Designing a minibinder for a Methylococcaceae CBS-domain regulator

The binder covers a patch of helices and loops where leucine, isoleucine and valine side chains lie among charged residues and exposed backbone. This surface belongs to a putative transcriptional regulator with C-terminal CBS domains from Methylococcaceae, and the sequence shown may be a single domain of it.

Target: MRIGDILKNKRLSLGLTQQELENRSGVTQSMISKLEQGQAENISIDALRRLARALSCLTVDLLPEKDKIKK

Starting binder, 83 residues: SLESEQMLQKLIRLIDMAVSTNASPEEKRDVYAEAAEDAAKYGAEMARKIKEHYKRLAEKHGELRDLAEKESKRADELVEEYQ

In silico complex, binder last:
């Protein structure tokens, strides 16, 4: 599961549009869309933290499962 | 204990991510502070382990050493002021 999949699931669970998430986080709607579509894999730690705050979750909650990628 | 270890590894991974990116020293400090705060919600032992992990990284990476020295220096200044 990628960061974008986790991000989309949490956003939808709160009933937020991508624009509403931009308004809360300061991360552009364009970047949010690219992350959710898997078109961007790089995200700054600052943007990740902003998204977590806007989603009322821990920053680590947005991180993919490490064991699936590497032991 | 297994759940605690899994959370510890996630917090360590977050700190390692911040150190491995081109994040500013301020951003790295903020990530550590967040991880330490979250660890404290799970207990003093987890908070201690996170602090020790960050200290080890600071020793390996000179840029983090400056941040640790700055915070220690500020603490010393407060102690002197109150004596």
């Amino acid at each position: 599961m990628r960061i974008g999949d986790i991000l989309k699931n949490k956003r939808l669970s709160l009933g937020l549009t991508q624009q509403e998430l931009e308004n809360r986080s300061g991360v552009t709607q364009s970047m949010i869309s690219k992350l959710e579509q898997g078109q961007a894999e790089n995200i700054s730690i600052d943007a990740l933290r902003r998204l977590a705050r806007a989603l009322s979750c821990l920053t680590v909650d947005l991180l993919p499962e490490k064991d699936k990628i590497k032991k | 204990s297994l759940e605690s270890e899994q959370m510890l590894q996630k917090l360590i991974r977050l700190i390692d991510m911040a150190v491995s990116t081109n994040a500013s020293p301020e951003e790295k400090r903020d990530v550590y502070a967040e991880a330490a705060e979250d660890a404290a919600k799970y207990g003093a032992e987890m908070a201690r382990k996170i602090k020790e992990h960050y200290k080890r990284l600071a020793e390996k990476h000179g840029e983090l050493r400056d941040l640790a020295e700055k915070e220690s220096k500020r603490a010393d200044e407060l102690v002197e002021e109150y004596q």

At the start, binder helix 1 rests Met7, Lys10, Leu11 and Leu14 against target Val60, while its Arg13 hydrogen-bonds to the backbone of target Pro64. On binder helix 2, Glu34 forms a salt bridge with target Arg49 and a hydrogen bond with target Thr59, and Glu27 lies near the like-charged target Asp46.

Every structure here is computed, and every verdict on binding is a prediction from the modelled interface rather than a measurement. Each design mutates the incumbent, the best binder so far, and is compared with it.

1. What is the expected effect of Arg13Trp + Asp30Trp + Asp38Tyr? Prediction: essentially none, so the incumbent stays. Binder Trp13 trades the backbone hydrogen bond for packing on target Ile3, Leu63 and Pro64. On helix 2, Trp30 covers target Ile45, Arg49 and Thr59, and Tyr38 reaches target Leu58, Val60 and Asp61, where the aspartates made little contact. However, binder Glu34 loses its salt bridge and Leu14 leaves target Val60, so gains and losses may cancel.

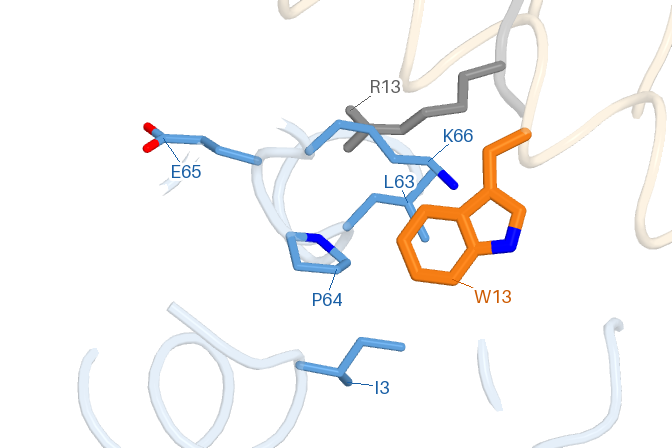
Arg13Trp, with the old side chain gray, the new one orange, and target residues including Ile3, Leu63 and Pro64 blue. Here and below, any dashes link polar atoms that lie close in one sampled model; the description keeps to bonds found in a majority of the models.

2. Is Glu34Asp an upgrade? Prediction: no, a downgrade. The variant cannot be placed reliably on the target, so its contacts are unknown. Aspartate keeps the charge but is one carbon shorter, and may fall short of target Arg49 and Thr59.

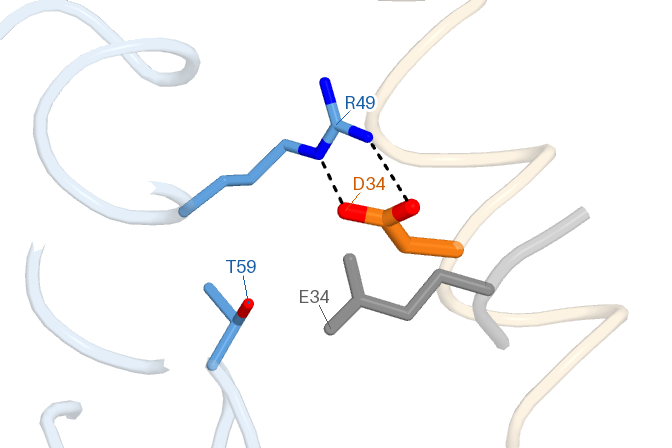
Glu34Asp beside target Arg49 and Thr59.

3. How does Asp30Pro + Glu34Gln bind compared with the incumbent? Prediction: more weakly. No dependable bound arrangement emerges. Proline may distort helix 2 where Asp30 grazed target Arg49, and glutamine removes the charge that paired with that arginine. Either mutation could be responsible.

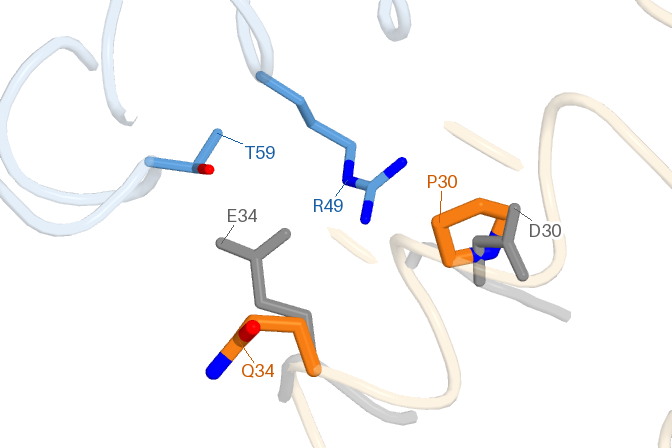
Asp30Pro + Glu34Gln, overlaid on the incumbent's pose, with target Arg49 and Thr59.

4. How does Val31Met change binding? Prediction: it erodes binding. Binder Val31, on helix 2, only brushes target Ile45 and Arg49. The longer methionine may not fit there, although the model leaves the variant's placement uncertain.

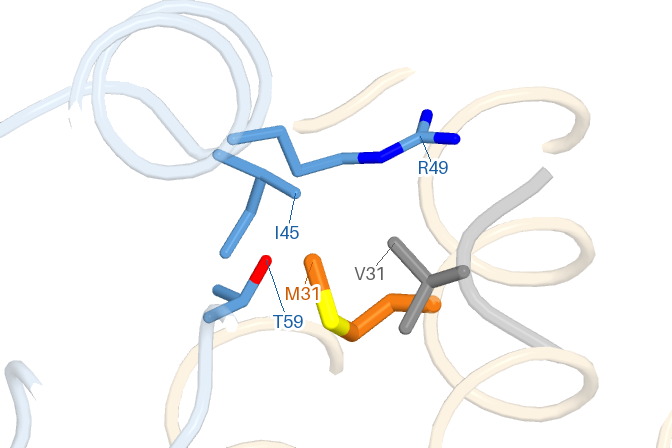
Val31Met near target Ile45, Arg49 and Thr59.

5. What is Val31Tyr + Asp38Ile expected to do to binding? Prediction: diminish it. Both original residues touch the target only lightly, Asp38 at target Leu58, and the new contacts cannot be read with confidence. Crowding by the tyrosine ring would agree with design 4, but the isoleucine's share is unknown.

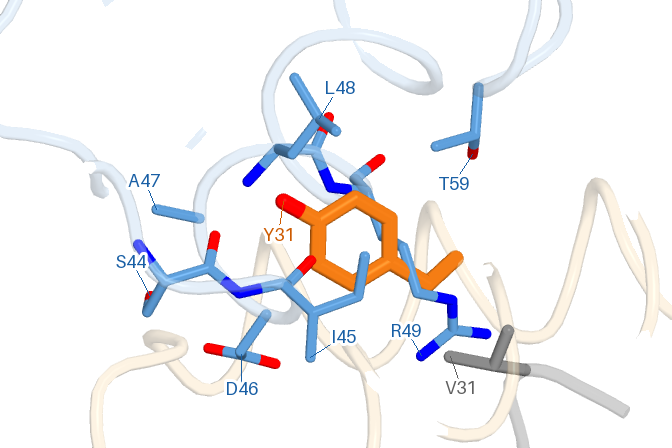
Val31Tyr, overlaid on the incumbent's pose, with target Ser44 through Arg49 and Thr59.

6. Is Glu27Asp an upgrade? Prediction: no, more of a sidegrade, and it is not kept. The shorter acid still sits near target Asp46, so any repulsion probably persists. Binder Asp30 gains a salt bridge to target Arg49, and binder Glu34 a hydrogen bond to the backbone of target Thr59, without a clear benefit.

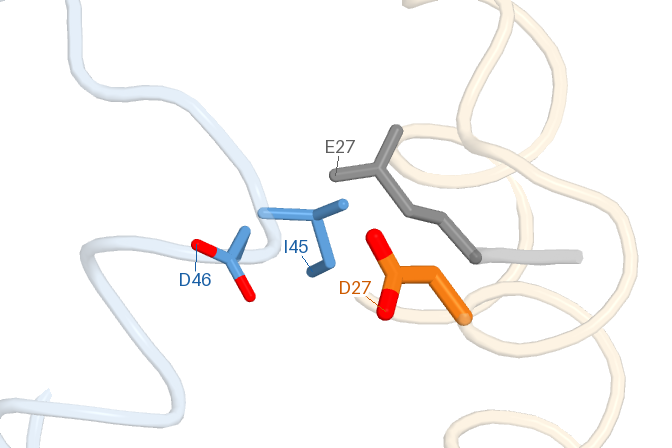
Glu27Asp beside target Ile45 and Asp46.

7. How does Val31Glu bind compared with the incumbent? Prediction: more weakly. The model settles on no trustworthy complex. Although target Arg49 offers a nearby positive charge, a longer, charged side chain may be hard to accommodate beside the nonpolar target Ile45.

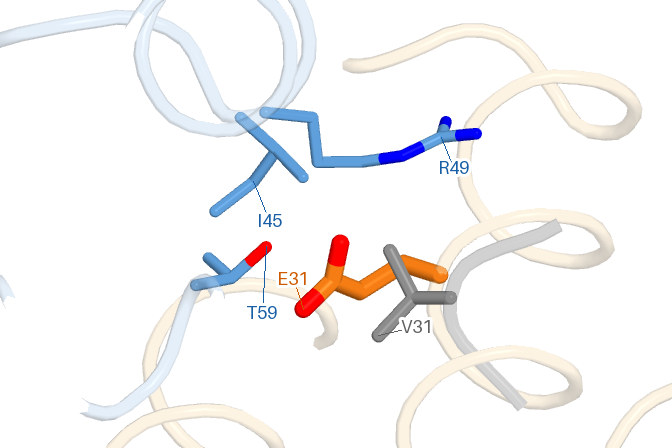
Val31Glu near target Ile45, Arg49 and Thr59.

8. How does Met17Ile change binding? Prediction: it leaves binding about as it is, and the starting binder remains the incumbent. On helix 1, Met17 skims target Ile45, Leu48 and Leu63, and isoleucine still skims Ile45 and Leu63. Either hydrophobic side chain seems adequate for such light contact.

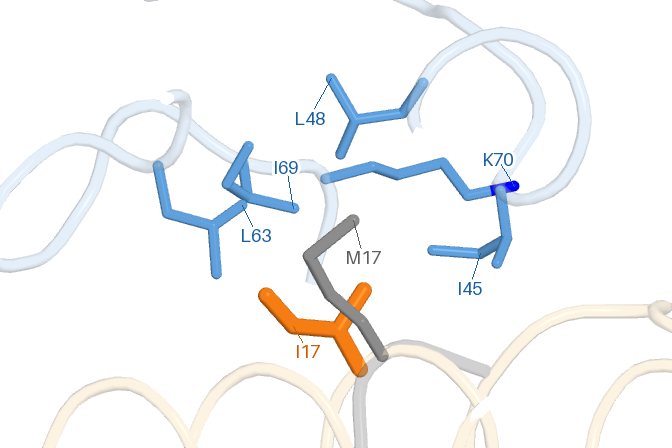
Met17Ile with target residues including Ile45, Leu48 and Leu63.

9. What effect is expected from Glu27Asp + Asp30Glu + Asp38Val? Prediction: enhanced binding, making this the incumbent. Binder Asp27 remains near target Asp46 but now lies against target Ile45 and forms a salt bridge with target Arg49. Binder Glu30 leans on that arginine, while Val38 hardly reaches target Leu58. Helix 1 gains packing on target Ile45, Leu63 and Pro64. Against this, binder Lys10 leaves target Val60, and the binder loses its Arg13 backbone bond and Glu34 salt bridge. Since Glu27Asp alone is neutral, the gain appears to need at least one of its companions.

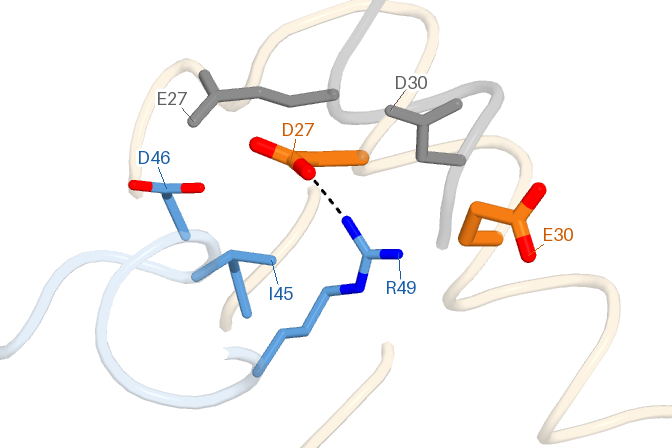
Glu27Asp + Asp30Glu with target Ile45, Asp46 and Arg49.

10. Is Arg13Asn + Asp16Tyr an upgrade? Prediction: no, a downgrade. On helix 1, Arg13 lay against target Leu63 and Pro64, whereas asparagine bonds to the Pro64 backbone and touches target Lys66. Binder Asp16 had a salt bridge with that lysine, and tyrosine finds no lasting partner. Losing the charge pair, the arginine's packing or both may explain the drop.

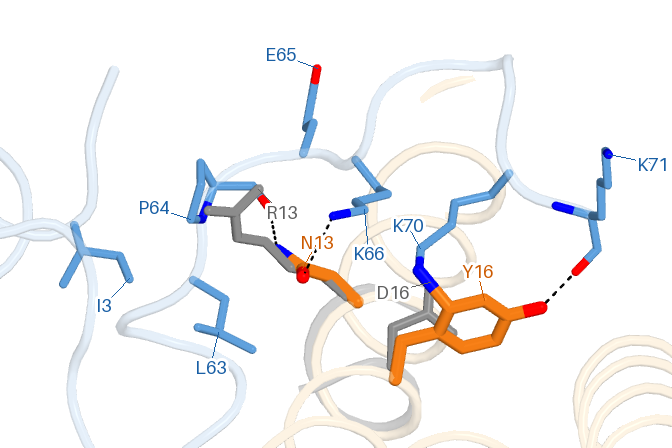
Arg13Asn + Asp16Tyr with target residues including Leu63, Pro64 and Lys66.

11. How does Glu34Gly bind compared with the incumbent? Prediction: more weakly. Binder Glu34 packed against target Leu58 and Thr59, hydrogen-bonding to the Thr59 side chain and the backbone of target Thr59 and Val60. Glycine does none of this and may also loosen the helix. Binder Met17 and Val31 lose packing too. The incumbent already lacks the Glu34 salt bridge, so the glutamate's value probably lies in its hydrogen bonds and fit.

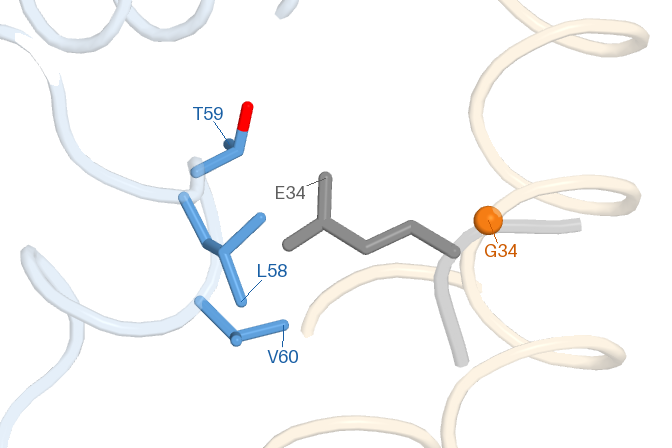
Glu34Gly beside target Leu58, Thr59 and Val60.

12. How does Gln9Arg + Glu80Lys change binding? Prediction: it boosts binding greatly, and both mutations are carried forward. On helix 1, Gln9 touched target Glu65 and Lys66, yet Arg9 holds no consistent contact in this model. Binder position 80, on helix 4, has none before or after. Binder Lys10 regains target Val60, binder Arg13 exchanges packing on target Pro64 for a backbone hydrogen bond, and binder Val31 slips off target Ile45. These shifts do not readily explain so large a gain. Both mutations make the acidic binder less negative, which might help, but neither is tested alone.

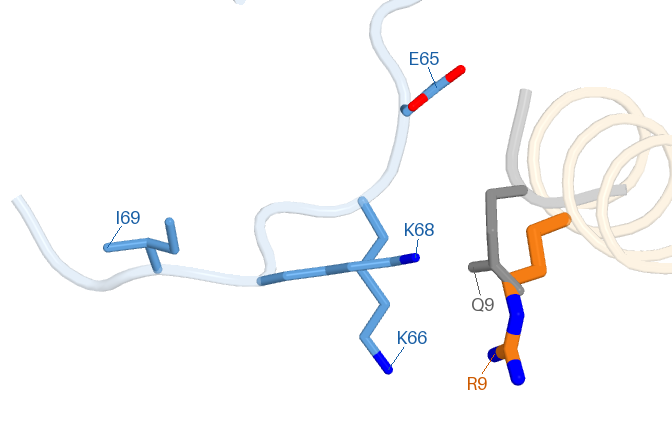
Gln9Arg near target Glu65, Lys66, Lys68 and Ile69.

13. What is the expected effect of Ser72Gly? Prediction: sharply diminished binding. Neither residue at this helix 4 position engages the target, so contacts offer no explanation. Glycine's flexibility may destabilize the fold that supports the binding helices.

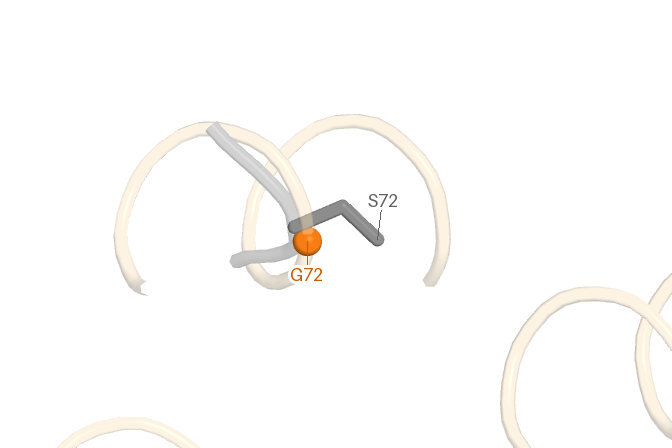
Ser72Gly, with no target residue close enough to draw.

14. Is Thr21Gln an upgrade? Prediction: yes, an upgrade, and the new incumbent. Near the end of helix 1, Thr21 only grazed target Ile45. Glutamine hydrogen-bonds to the backbone of target Ile43 and Ile45 and rests on target Ser44, while binder Val31 recovers its packing on Ile45. The longer polar side chain apparently reaches backbone groups that threonine cannot.

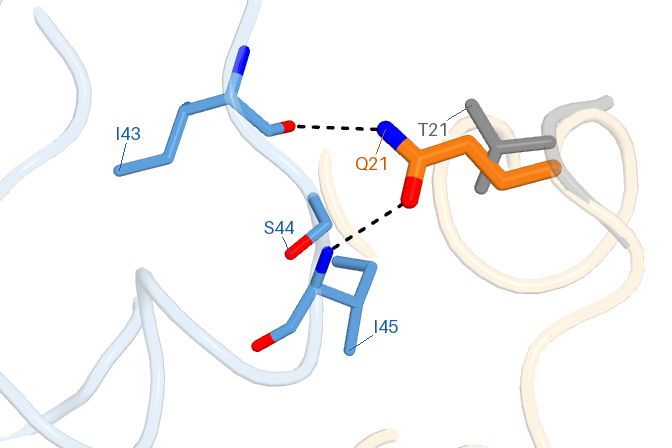
Thr21Gln beside target Ile43, Ser44 and Ile45.

15. How does Val31Trp + Glu34Gln + Val38Ser bind compared with the incumbent? Prediction: far more weakly. Binder Trp31 extends beyond target Ile45 to Arg49 and Thr59, but Gln34 keeps none of the glutamate's hydrogen bonds, and Ser38 loses a faint touch on target Leu58. Binder Leu11, Met17 and Ala18 also lose packing. The bulky ring may pry the surfaces apart, though its effect cannot be separated from the others.

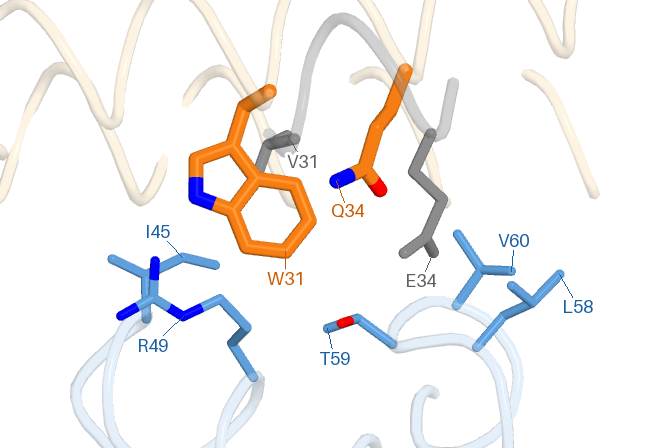
Val31Trp + Glu34Gln with target Ile45, Arg49, Leu58, Thr59 and Val60.

16. How does Gln21Val + Ala23Gln + Glu30Ala change binding? Prediction: it erodes binding severely. Valine has no polar side chain to maintain the bonds to the backbone of target Ile43 and Ile45. In the binder's loop, Gln23 still meets target Ile45, and binder Ala30 still meets target Arg49. Binder Arg13 loses its backbone bond and Ala18 its packing. Removing Gln21 is a plausible cause given design 14, but the other mutations may contribute.

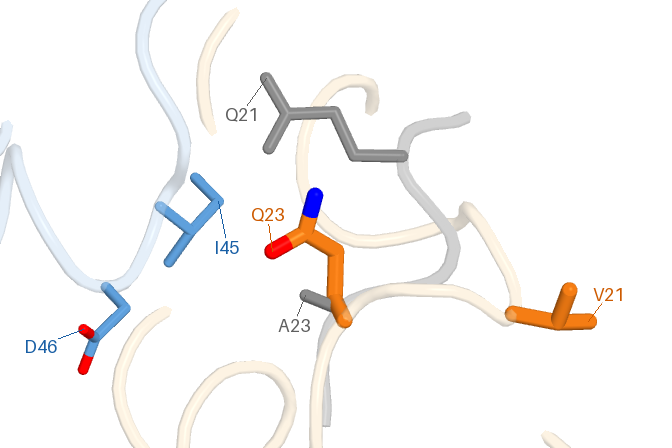
Gln21Val + Ala23Gln, with the old binder overlaid on the new pose, near target Ile45 and Asp46.

17. What is Leu11Ile expected to do to binding? Prediction: diminish it greatly. Both isomers sit against target Val60 from helix 1, and the only contact lost is between binder Met17 and target Leu63, which seems little for so large a drop. Isoleucine branches closer to the backbone and may alter how the helix seats.

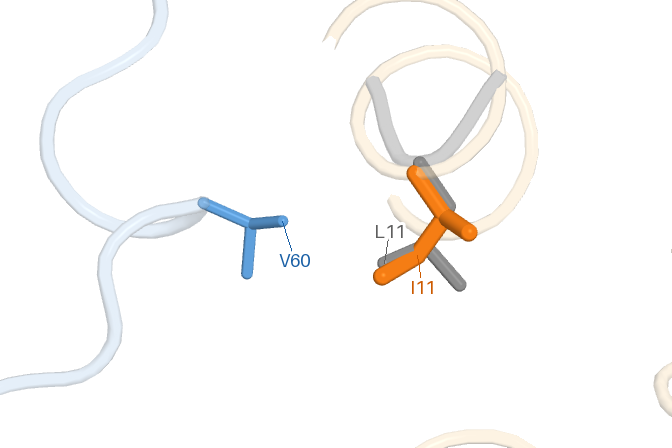
Leu11Ile beside target Val60.

The best binder overall is design 14, which carries Gln9Arg + Thr21Gln + Glu27Asp + Asp30Glu + Asp38Val + Glu80Lys. It is predicted to bind far better than the start, and its interface is modelled with confidence. In this complex, binder Arg9 forms a salt bridge with target Glu65.

Final binder: SLESEQMLRKLIRLIDMAVSQNASPEDKREVYAEAAEVAAKYGAEMARKIKEHYKRLAEKHGELRDLAEKESKRADELVKEYQ

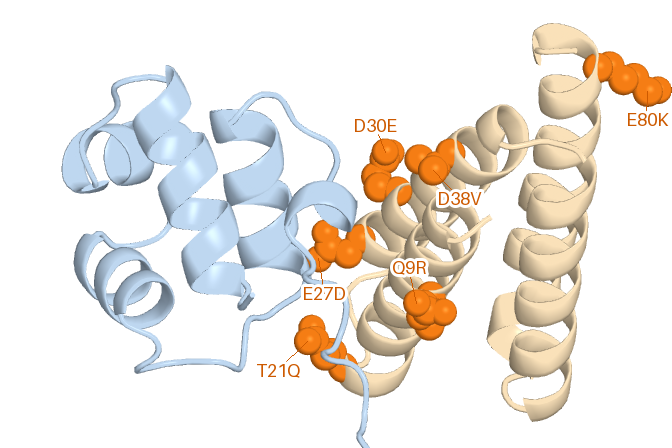
The whole final complex, with the target pale blue, the binder pale orange, and side chains that differ from the start as orange spheres.

The predictions favor a binder that covers the target's hydrophobic residues with closely fitting side chains. Binder Met7, Leu11 and Leu14 meet target Val60, binder Leu14 and Met17 meet target Leu63, and binder Met17, Ala18, Ala23 and Val31 surround target Ile45. Leucine is preferred to isoleucine at binder position 11, and compact valine to the larger residues tried at 31.

Around this core, the models favor polar side chains long enough to reach the target's backbone: Gln21 for target Ile43 and Ile45, Glu34 for target Thr59 and Val60, and, less certainly, Arg13 for target Pro64. Acids at binder positions 27 and 30 facing target Arg49, and basic residues at binder positions 9 and 80, are favored as well, though only in combinations. The predictions argue against shortening Glu34, enlarging Val31, putting glycine at binder position 72, or adding aromatic bulk merely to touch more of the target.